Mutating a nanobody against a MarR family regulator

The target is a MarR family DNA-binding transcriptional regulator from Eubacteriales: MLPILSYVQHYKKYHAARFEVASVQYGLNQLEIDILLFLHNNPDCRTASDICRYRGLAKSNVSAAVERLRARGVLTVSPAPDNRRQRLLGFAPDALPMVAVLADIQRCSLEPLFAGFTAQEQQTLQDYLRRMDANLLRELNKE

The starting binder is a nanobody of 113 residues: DVQLQASGGGSVQAGGSLRLSCVASQNIFPNSTVGWYRQVPGSQRERVALIFSSLTNYAGSVEGRFTISRDNAKNSIYLQMNNLKPEDSAVYYCRARSVNEYWGQGTQVTVSS

The predicted pose of the binder on its target:
């Protein structure tokens, strides 16, 4: 198996396991956790369309999850100032502590993956991953 | 090859306390979701308590009476069970999950009225 494919498979299992307690405690499914983390990590991406585009997720599933998160008072939805048809997502203030816990879990989960790397190796790996991700996003957005 | 060894079960009168322990053969607990489950013959295994990092979750039936904890230096997790009731009688299993999932062999807890 190619190393990148093996890594992706193992990372998905690792990620799910590390969020199991948060999923049970907060009553969030994995899609909802992924949406919250995406919005936290990408503050300039604030629409359901951005989530679908960058996560490769079905629009109906994302819309349903966003509405559930809005109804629970986790997300806010407002029209964009320059395009009233566009809905902007934000975090409700009362949800910020929970989002911070989710973000901490993610950060602590990523740090051990760099064990045995020098600082320069970590920087180089991150630069290469950014380049690969940029190429992947171009492929996903082709028409 | 990871093994989990559960211990600390026994018999106690209602209202009593027990402390369960689970020791791992390798240092897996810091990077795992860990927990305790219990099973009564003829029923499905049920979640009792989970811990990952500083986040915990308890089944409603045990909240306020049971405390899960972890001692990474000893490769161990614990379940402190206070104010035990007859309905807490079961085989208790420890579990660790990351990429793989591991279960202890179980330890019997019996609470008499």
């Amino acid at each position: 198996m190619l190393p990148i494919l093996s890594y992706v498979q193992h990372y998905k299992k690792y990620h799910a396991a590390r969020f199991e307690v948060a999923s049970v405690q907060y009553g969030l499914n994995q899609l909802e956790i992924d949406i919250l983390l995406f919005l936290h990590n990408n503050p300039d991406c604030r629409t359901a369309s951005d989530i679908c585009r960058y996560r490769g997720l079905a629009k109906s599933n994302v819309s349903a999850a966003v509405e559930r998160l809005r109804a629970r008072g986790v997300l806010t939805v407002s029209p964009a100032p320059d395009n009233r048809r566009q809905r902007l997502l934000g975090f409700a203030p009362d949800a910020l502590p929970m989002v911070a816990v989710l973000a901490d879990i993610q950060r602590c989960s990523l740090e051990p993956l760099f064990a045995g790397f020098t600082a320069q190796e970590q920087q180089t790996l991150q630069d290469y991953l950014r380049r690969m991700d940029a190429n992947l996003l171009r492929e996903l957005n082709k028409e | 090859d990871v093994q989990l060894q559960a211990s600390g079960g026994g018999s106690v009168q209602a209202g009593g306390s027990l402390r369960l322990s689970c020791v791992a053969s390798q240092n897996i607990f810091p990077n795992s979701t860990v927990g305790w489950y219990r099973q009564v013959p003829g029923s499905q295994r049920e979640r009792v308590a989970l811990i990952f990092s500083s986040l915990t979750n308890y089944a409603g039936s045990v909240e306020g009476r049971f405390t899960i904890s972890r001692d990474n230096a000893k490769n161990s997790i614990y379940l402190q069970m206070n104010n035990l009731k007859p309905e807490d009688s079961a085989v208790y299993y420890c579990r660790a999950r990351s990429v793989n999932e591991y279960w202890g062999q179980g330890t019997q807890v019996t609470v008499s009225s």

The site is a helical surface around target A17, R18, E20 and V21, reached by the nanobody's three binding loops, CDR1, CDR2 and CDR3. Numbering runs sequentially along each chain, without an antibody scheme. All structures here are computed, and every effect on binding is judged from those models rather than measured. Each step mutates the current lead, initially the starting design, and only improvements are carried forward.

Step 1. Binder R97, in CDR3, rests against target A17 and forms a salt bridge with target E20. What would you predict R97G does to complex formation?

Result: Formation is predicted to be disfavoured, and the variant cannot be placed reliably on the target. Glycine has no side chain, so the lost charge pairing and packing are the likely cost.

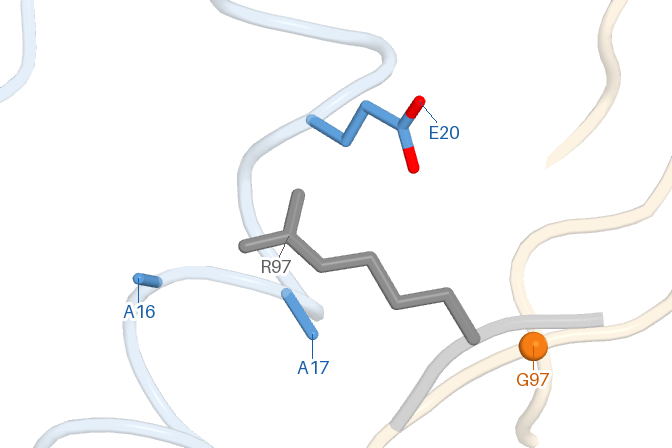
R97G beside target A16, A17 and E20, with the old side chain gray, the new residue orange and target residues blue. Throughout, dashed lines are the polar contacts of just the one model drawn; only those that persist from model to model count as bonds in the text.

Step 2. R97Q puts a neutral amide in place of the same arginine, the partner of target A17 and E20. Is complex formation favoured or disfavoured?

Result: Strongly disfavoured in the prediction, with no dependable binding arrangement. Glutamine is polar but cannot form a salt bridge, which suggests that polarity alone is insufficient here.

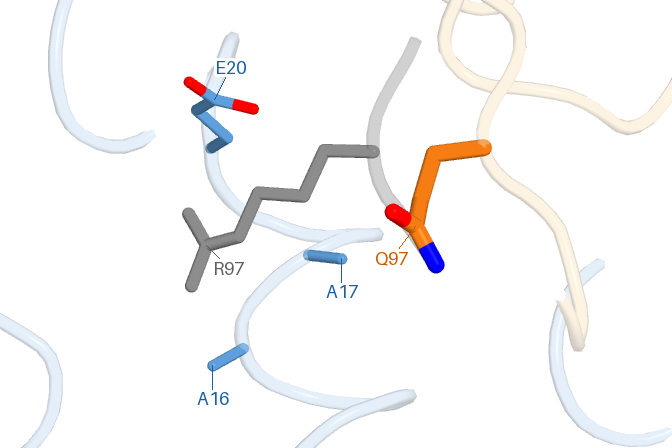
R97Q beside target A16, A17 and E20.

Step 3. Binder V99, in CDR3, lies against target Y14. Does V99K reduce the binder's predicted affinity?

Result: Yes, modelled affinity seems to fall sharply, and the binder's placement becomes uncertain. Lysine replaces a compact nonpolar group with a long, positive one, which nearby target K13 may repel.

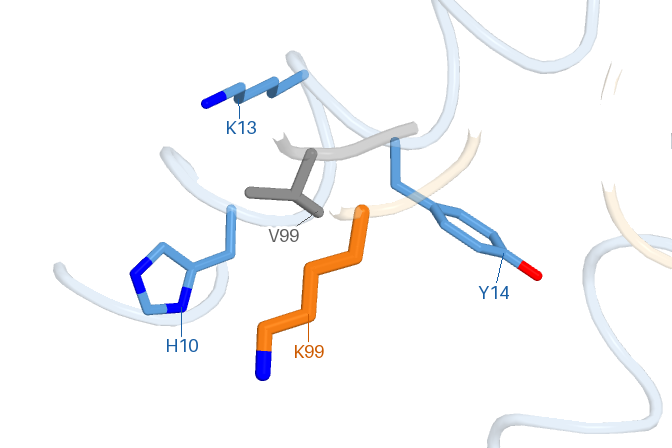
V99K beside target H10, K13 and Y14.

Step 4. R97S leaves a small hydroxyl side chain where the binder's arginine meets target A17 and E20. Might this variant be expected to bind more poorly?

Result: Yes, poorer binding is expected, and no trustworthy complex emerges. All three replacements remove the positive charge facing target E20, the likely shared cause. Why glutamine fares worst is unexplained.

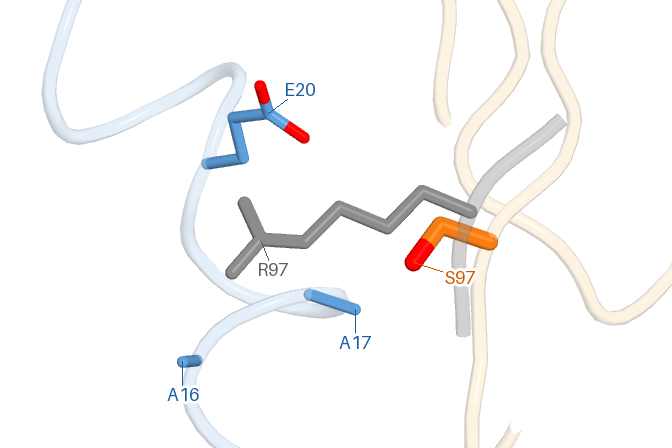
R97S beside target A16, A17 and E20.

Step 5. Binder S98, in CDR3, only grazes target K13 and A17. What outcome would you predict for complex formation with S98D?

Result: Formation is predicted to be essentially unaffected, so serine stays. Aspartate grazes the same residues, while binder V99 gains contact with target K13. The new negative charge probably sits too loosely against K13 to pair with it.

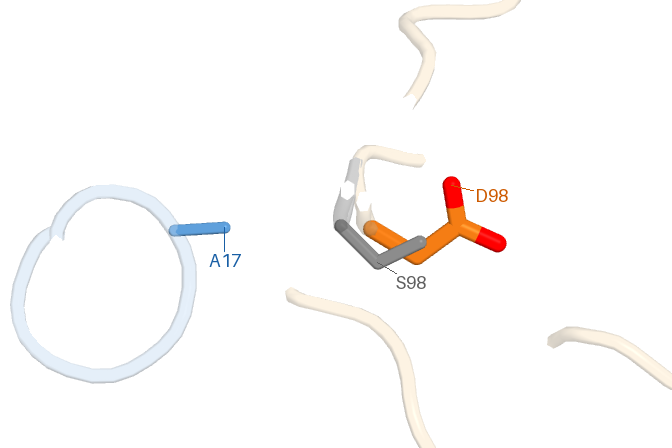
S98D beside target A17.

Step 6. Binder R95, in CDR3, also forms a salt bridge with target E20. Is complex formation favoured or disfavoured by R95H?

Result: It is predicted to be heavily disfavoured, and the binder has no convincing position on the target. Histidine is shorter and mostly uncharged at neutral pH, so it probably cannot maintain the bridge. Target E20 appears to need both arginines.

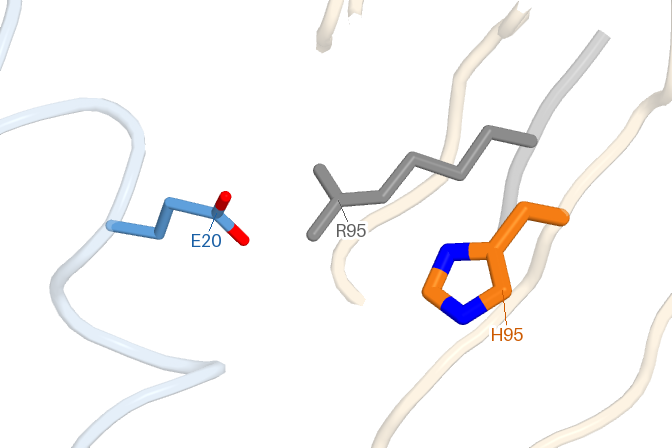
R95H beside target E20.

Step 7. Binder L50, in CDR2, makes a nonpolar contact with target V21. Does L50Y reduce predicted affinity?

Result: Yes, computed affinity seems to decrease greatly. The modelled complex is too uncertain to show new contacts, but tyrosine's rigid ring and hydroxyl may be too bulky for a space that accommodates leucine.

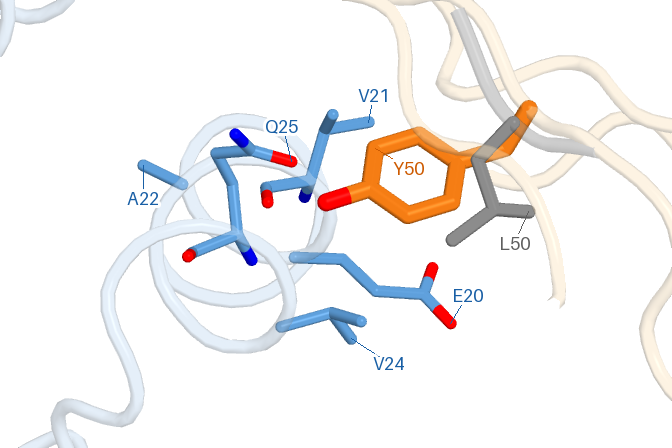
L50Y, laid onto the earlier design's pose, beside target E20, V21, A22, V24 and Q25.

Step 8. Binder N31, in CDR1, makes a backbone hydrogen bond to target R18. Might the N31M variant be expected to bind more poorly?

Result: No; it is predicted to bind far better, and it becomes the current lead. Methionine keeps the backbone bond and reaches target Y14 and P112. Elsewhere, binder L50 and R97 gain packing against target E20, while binder V99 loses target Y14. The flexible, nonpolar side chain probably covers a hydrophobic patch that the shorter, polar asparagine leaves unused.

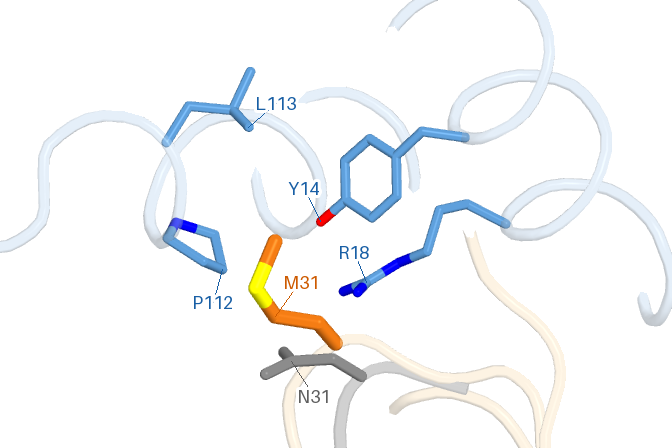
N31M beside target Y14, R18, P112 and L113.

Step 9. In the current lead, binder L55 of CDR2 nestles among target V21, A22, Y26 and V101. How would you predict L55M affects complex formation?

Result: It is predicted to leave formation about the same, so leucine stays. Methionine retains those contacts and adds target Q25. This largely nonpolar pocket seems to accept either hydrophobic side chain, their volumes being similar.

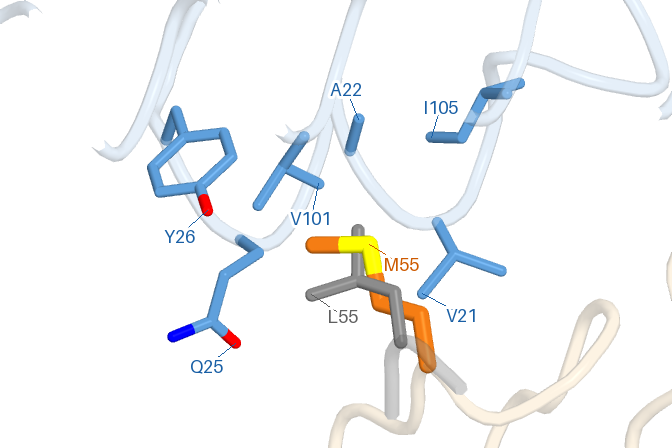
L55M beside target V21, A22, Q25, Y26, V101 and I105.

Step 10. Binder S98 now leans on target Y14. Is complex formation favoured or disfavoured by S98L?

Result: Neither; predicted formation hardly changes, and the mutation is not kept. Leucine still meets Y14, and both it and binder R97 gain backbone hydrogen bonds to target R18. Binder L55 picks up target Q25, and binder V99 target K13. However, binder M31 loses target Y14, and binder L50 and R97 lose their packing against target E20. The gains and losses may cancel.

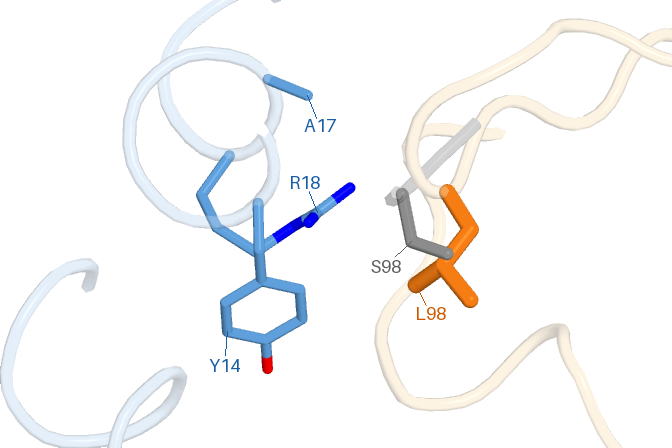
S98L beside target Y14, A17 and R18.

Step 11. Binder S53, in CDR2, makes only glancing contact with target D104 and C108. Does S53N reduce predicted affinity?

Result: No, modelled affinity seems steady, and the current lead stands. Asparagine merely brushes target C108. Its amide finds no hydrogen-bond partner on the target, which may be why this exchange of polar groups matters little.

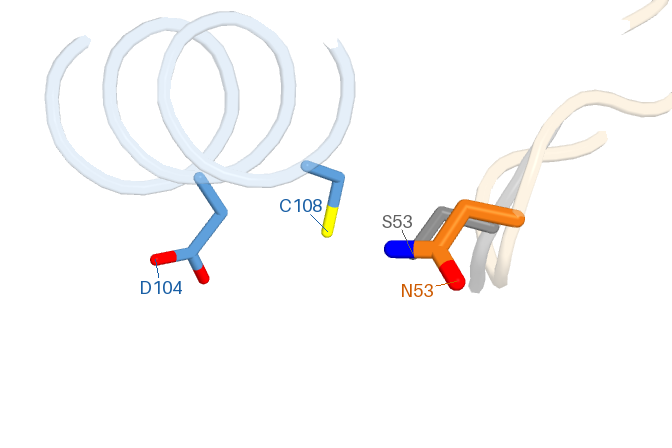
S53N beside target D104 and C108.

Step 12. Binder P30, in CDR1, makes a backbone hydrogen bond to target R18. Might P30G be expected to weaken binding?

Result: Yes, much poorer binding is expected. Glycine only skims R18, and neighbouring binder M31 loses target Y14 and P112. Binder L50 shifts from target E20 to V24. Proline restricts the backbone whereas glycine frees it, so P30 probably holds the loop in a shape that presents M31 to the target.

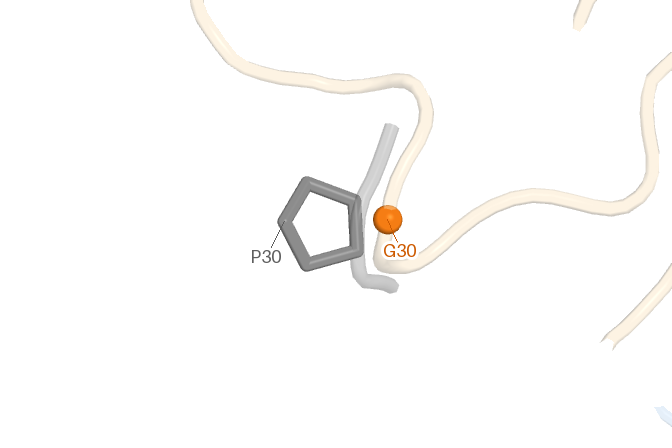
P30G, with no target residue close enough to be drawn.

Step 13. Binder T56, in CDR2, sits just within reach of target V21 and Q25. What effect on complex formation would you predict for T56K?

Result: Formation is predicted to be much as before, so threonine stays. Lysine touches the same residues just as lightly, and binder R97 loses its packing against target E20. Position 56 probably faces mostly solvent, where added length and charge are easily tolerated.

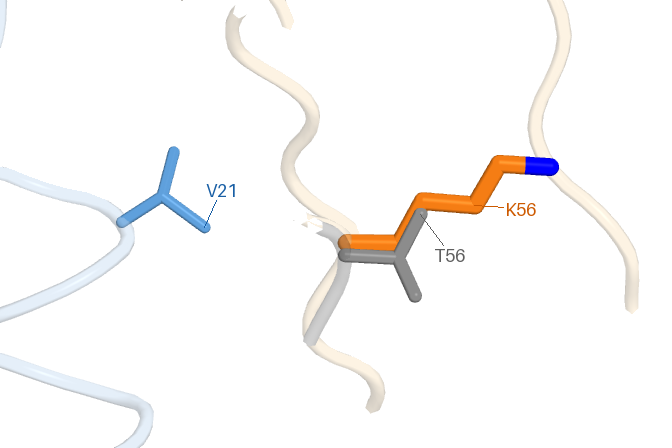
T56K beside target V21.

Step 14. Binder N57, in CDR2, rests on target V24 and hydrogen bonds to target Q25. Is complex formation favoured or disfavoured by N57L?

Result: Strongly disfavoured, according to the prediction, which yields no reliable docked arrangement. Leucine resembles asparagine in size, but its side chain cannot hydrogen bond. Losing the polar link to Q25 is a plausible cause.

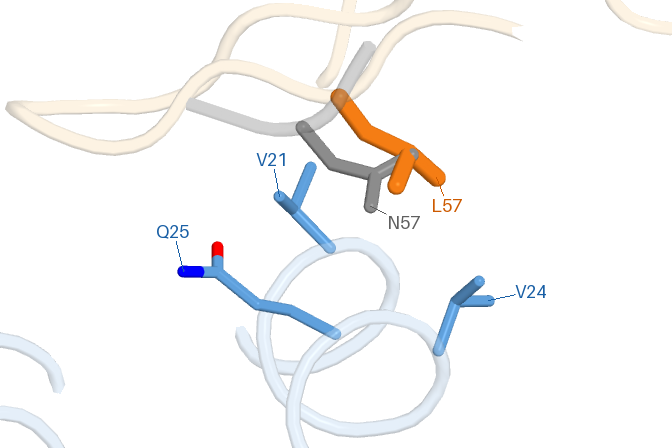
N57L beside target V21, V24 and Q25.

Step 15. S98T adds a methyl group to the binder serine that lies against target Y14. Does it reduce predicted affinity?

Result: No, modelled affinity seems to increase, and S98T joins N31M in the current lead. T98 trades the Y14 contact for a backbone hydrogen bond to target R18. Binder P30 gains contact with target P112, while binder T33 and S53 gain hydrogen bonds to target R18 and D104, respectively. Packing is lost between binder R47 and target V24, and between binder R97 and target E20. Leucine at 98 makes the same backbone bond without benefit, so that bond alone is an unlikely explanation. Threonine's small, branched side chain may instead settle the loop and improve the wider fit.

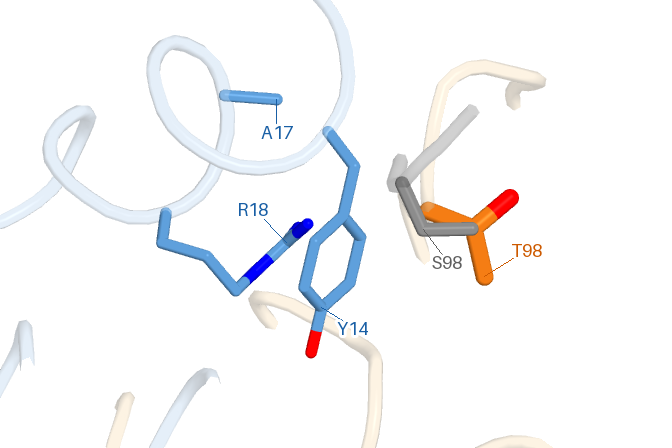
S98T beside target Y14, A17 and R18.

Step 16. Binder L55 is now surrounded by target V21, A22, Q25, Y26, V101 and I105. Might the L55D variant be expected to bind more poorly?

Result: Yes, far poorer binding is expected. Aspartate keeps only faint contact with target V21, V101 and I105. Binder M31 and T33 lose their hydrogen bonds to target R18, and binder P30 leaves target P112, although binder V99 gains target H10. Burying a short, charged group is probably costly in a pocket that suits leucine and methionine.

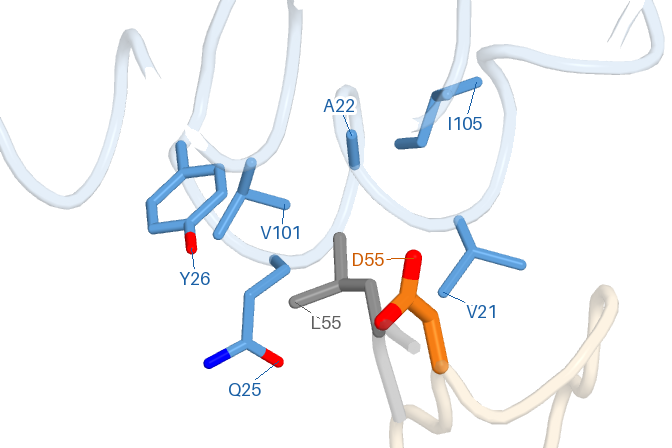
L55D beside target V21, A22, Q25, Y26, V101 and I105.

Step 17. Binder M31 lies against target Y14 and P112, with its backbone bonded to target R18. What would you predict for complex formation with M31E?

Result: Formation is predicted to be strongly disfavoured. Glutamate holds no consistent contact with the target. Binder P30 loses target P112, binder T33 its bond to target R18, and binder F52 target S109. New contacts from binder R47 and L50 to target V24, and from F52 to target V21, do not compensate. Like the comparison with asparagine, this suggests that the patch prefers a nonpolar partner.

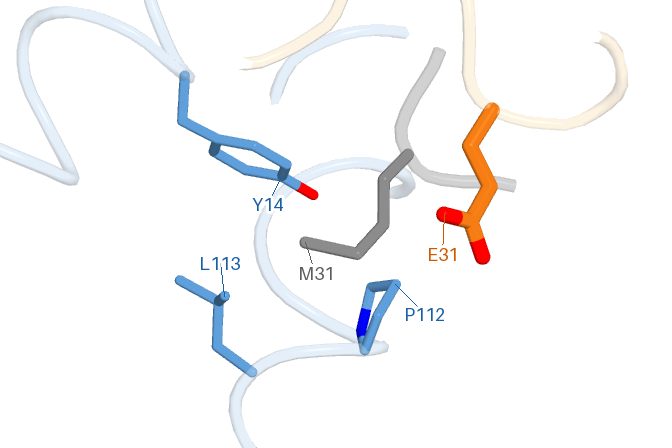
M31E beside target Y14, P112 and L113.

Step 18. In the current lead, binder V99 contacts target K13 and Y14. Is complex formation favoured or disfavoured by V99F?

Result: It is predicted to be greatly disfavoured. Phenylalanine keeps target Y14 but exchanges K13 for H10, and the contacts gained and lost elsewhere match those seen with M31E. The large ring may push the binder out of its earlier fit. Since lysine also fares badly, this position seems to call for a compact side chain.

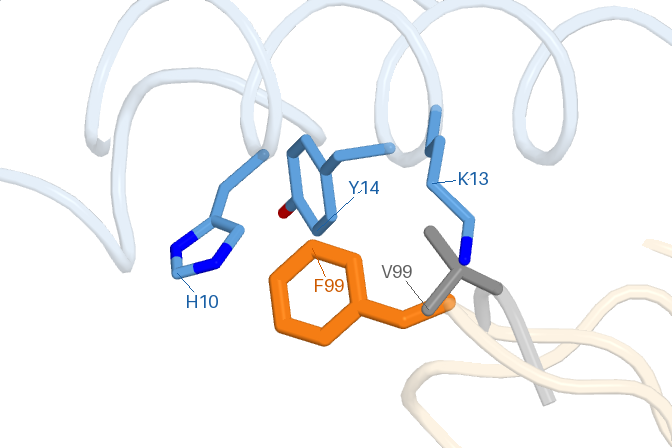
V99F beside target H10, K13 and Y14.

The best design overall carries N31M and S98T. It is predicted to bind far better than the starting design, with moderate confidence in the modelled interface. Its sequence is: DVQLQASGGGSVQAGGSLRLSCVASQNIFPMSTVGWYRQVPGSQRERVALIFSSLTNYAGSVEGRFTISRDNAKNSIYLQMNNLKPEDSAVYYCRARTVNEYWGQGTQVTVSS

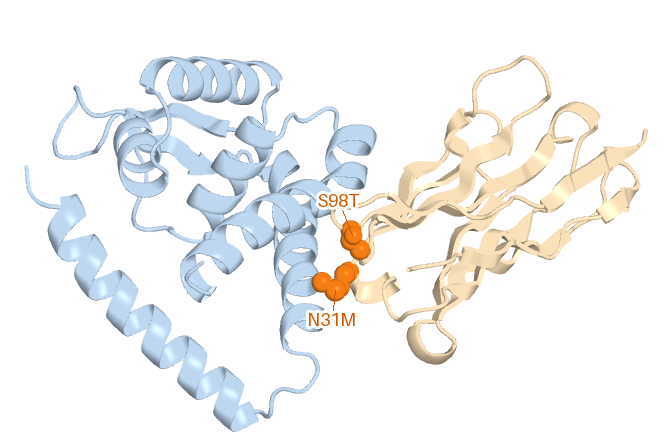
The whole final complex, with the target pale blue, the binder pale orange and the side chains of N31M and S98T as orange spheres.

Against this target, the predictions favour nonpolar side chains at two anchors: methionine at binder position 31, facing target Y14 and P112, and leucine or methionine at binder 55, in the pocket around target V21, Y26 and V101. They also favour keeping binder R95 and R97 opposite target E20, and binder N57 as the hydrogen-bond partner of target Q25. Binder P30 and T98 appear to support the loops around target R18, while binder 53 and 56 tolerate the substitutions tried. On the binder, the predictions argue against acidic residues at 31 or 55, removing either arginine, glycine at 30, leucine at 57, and larger side chains in place of L50 or V99.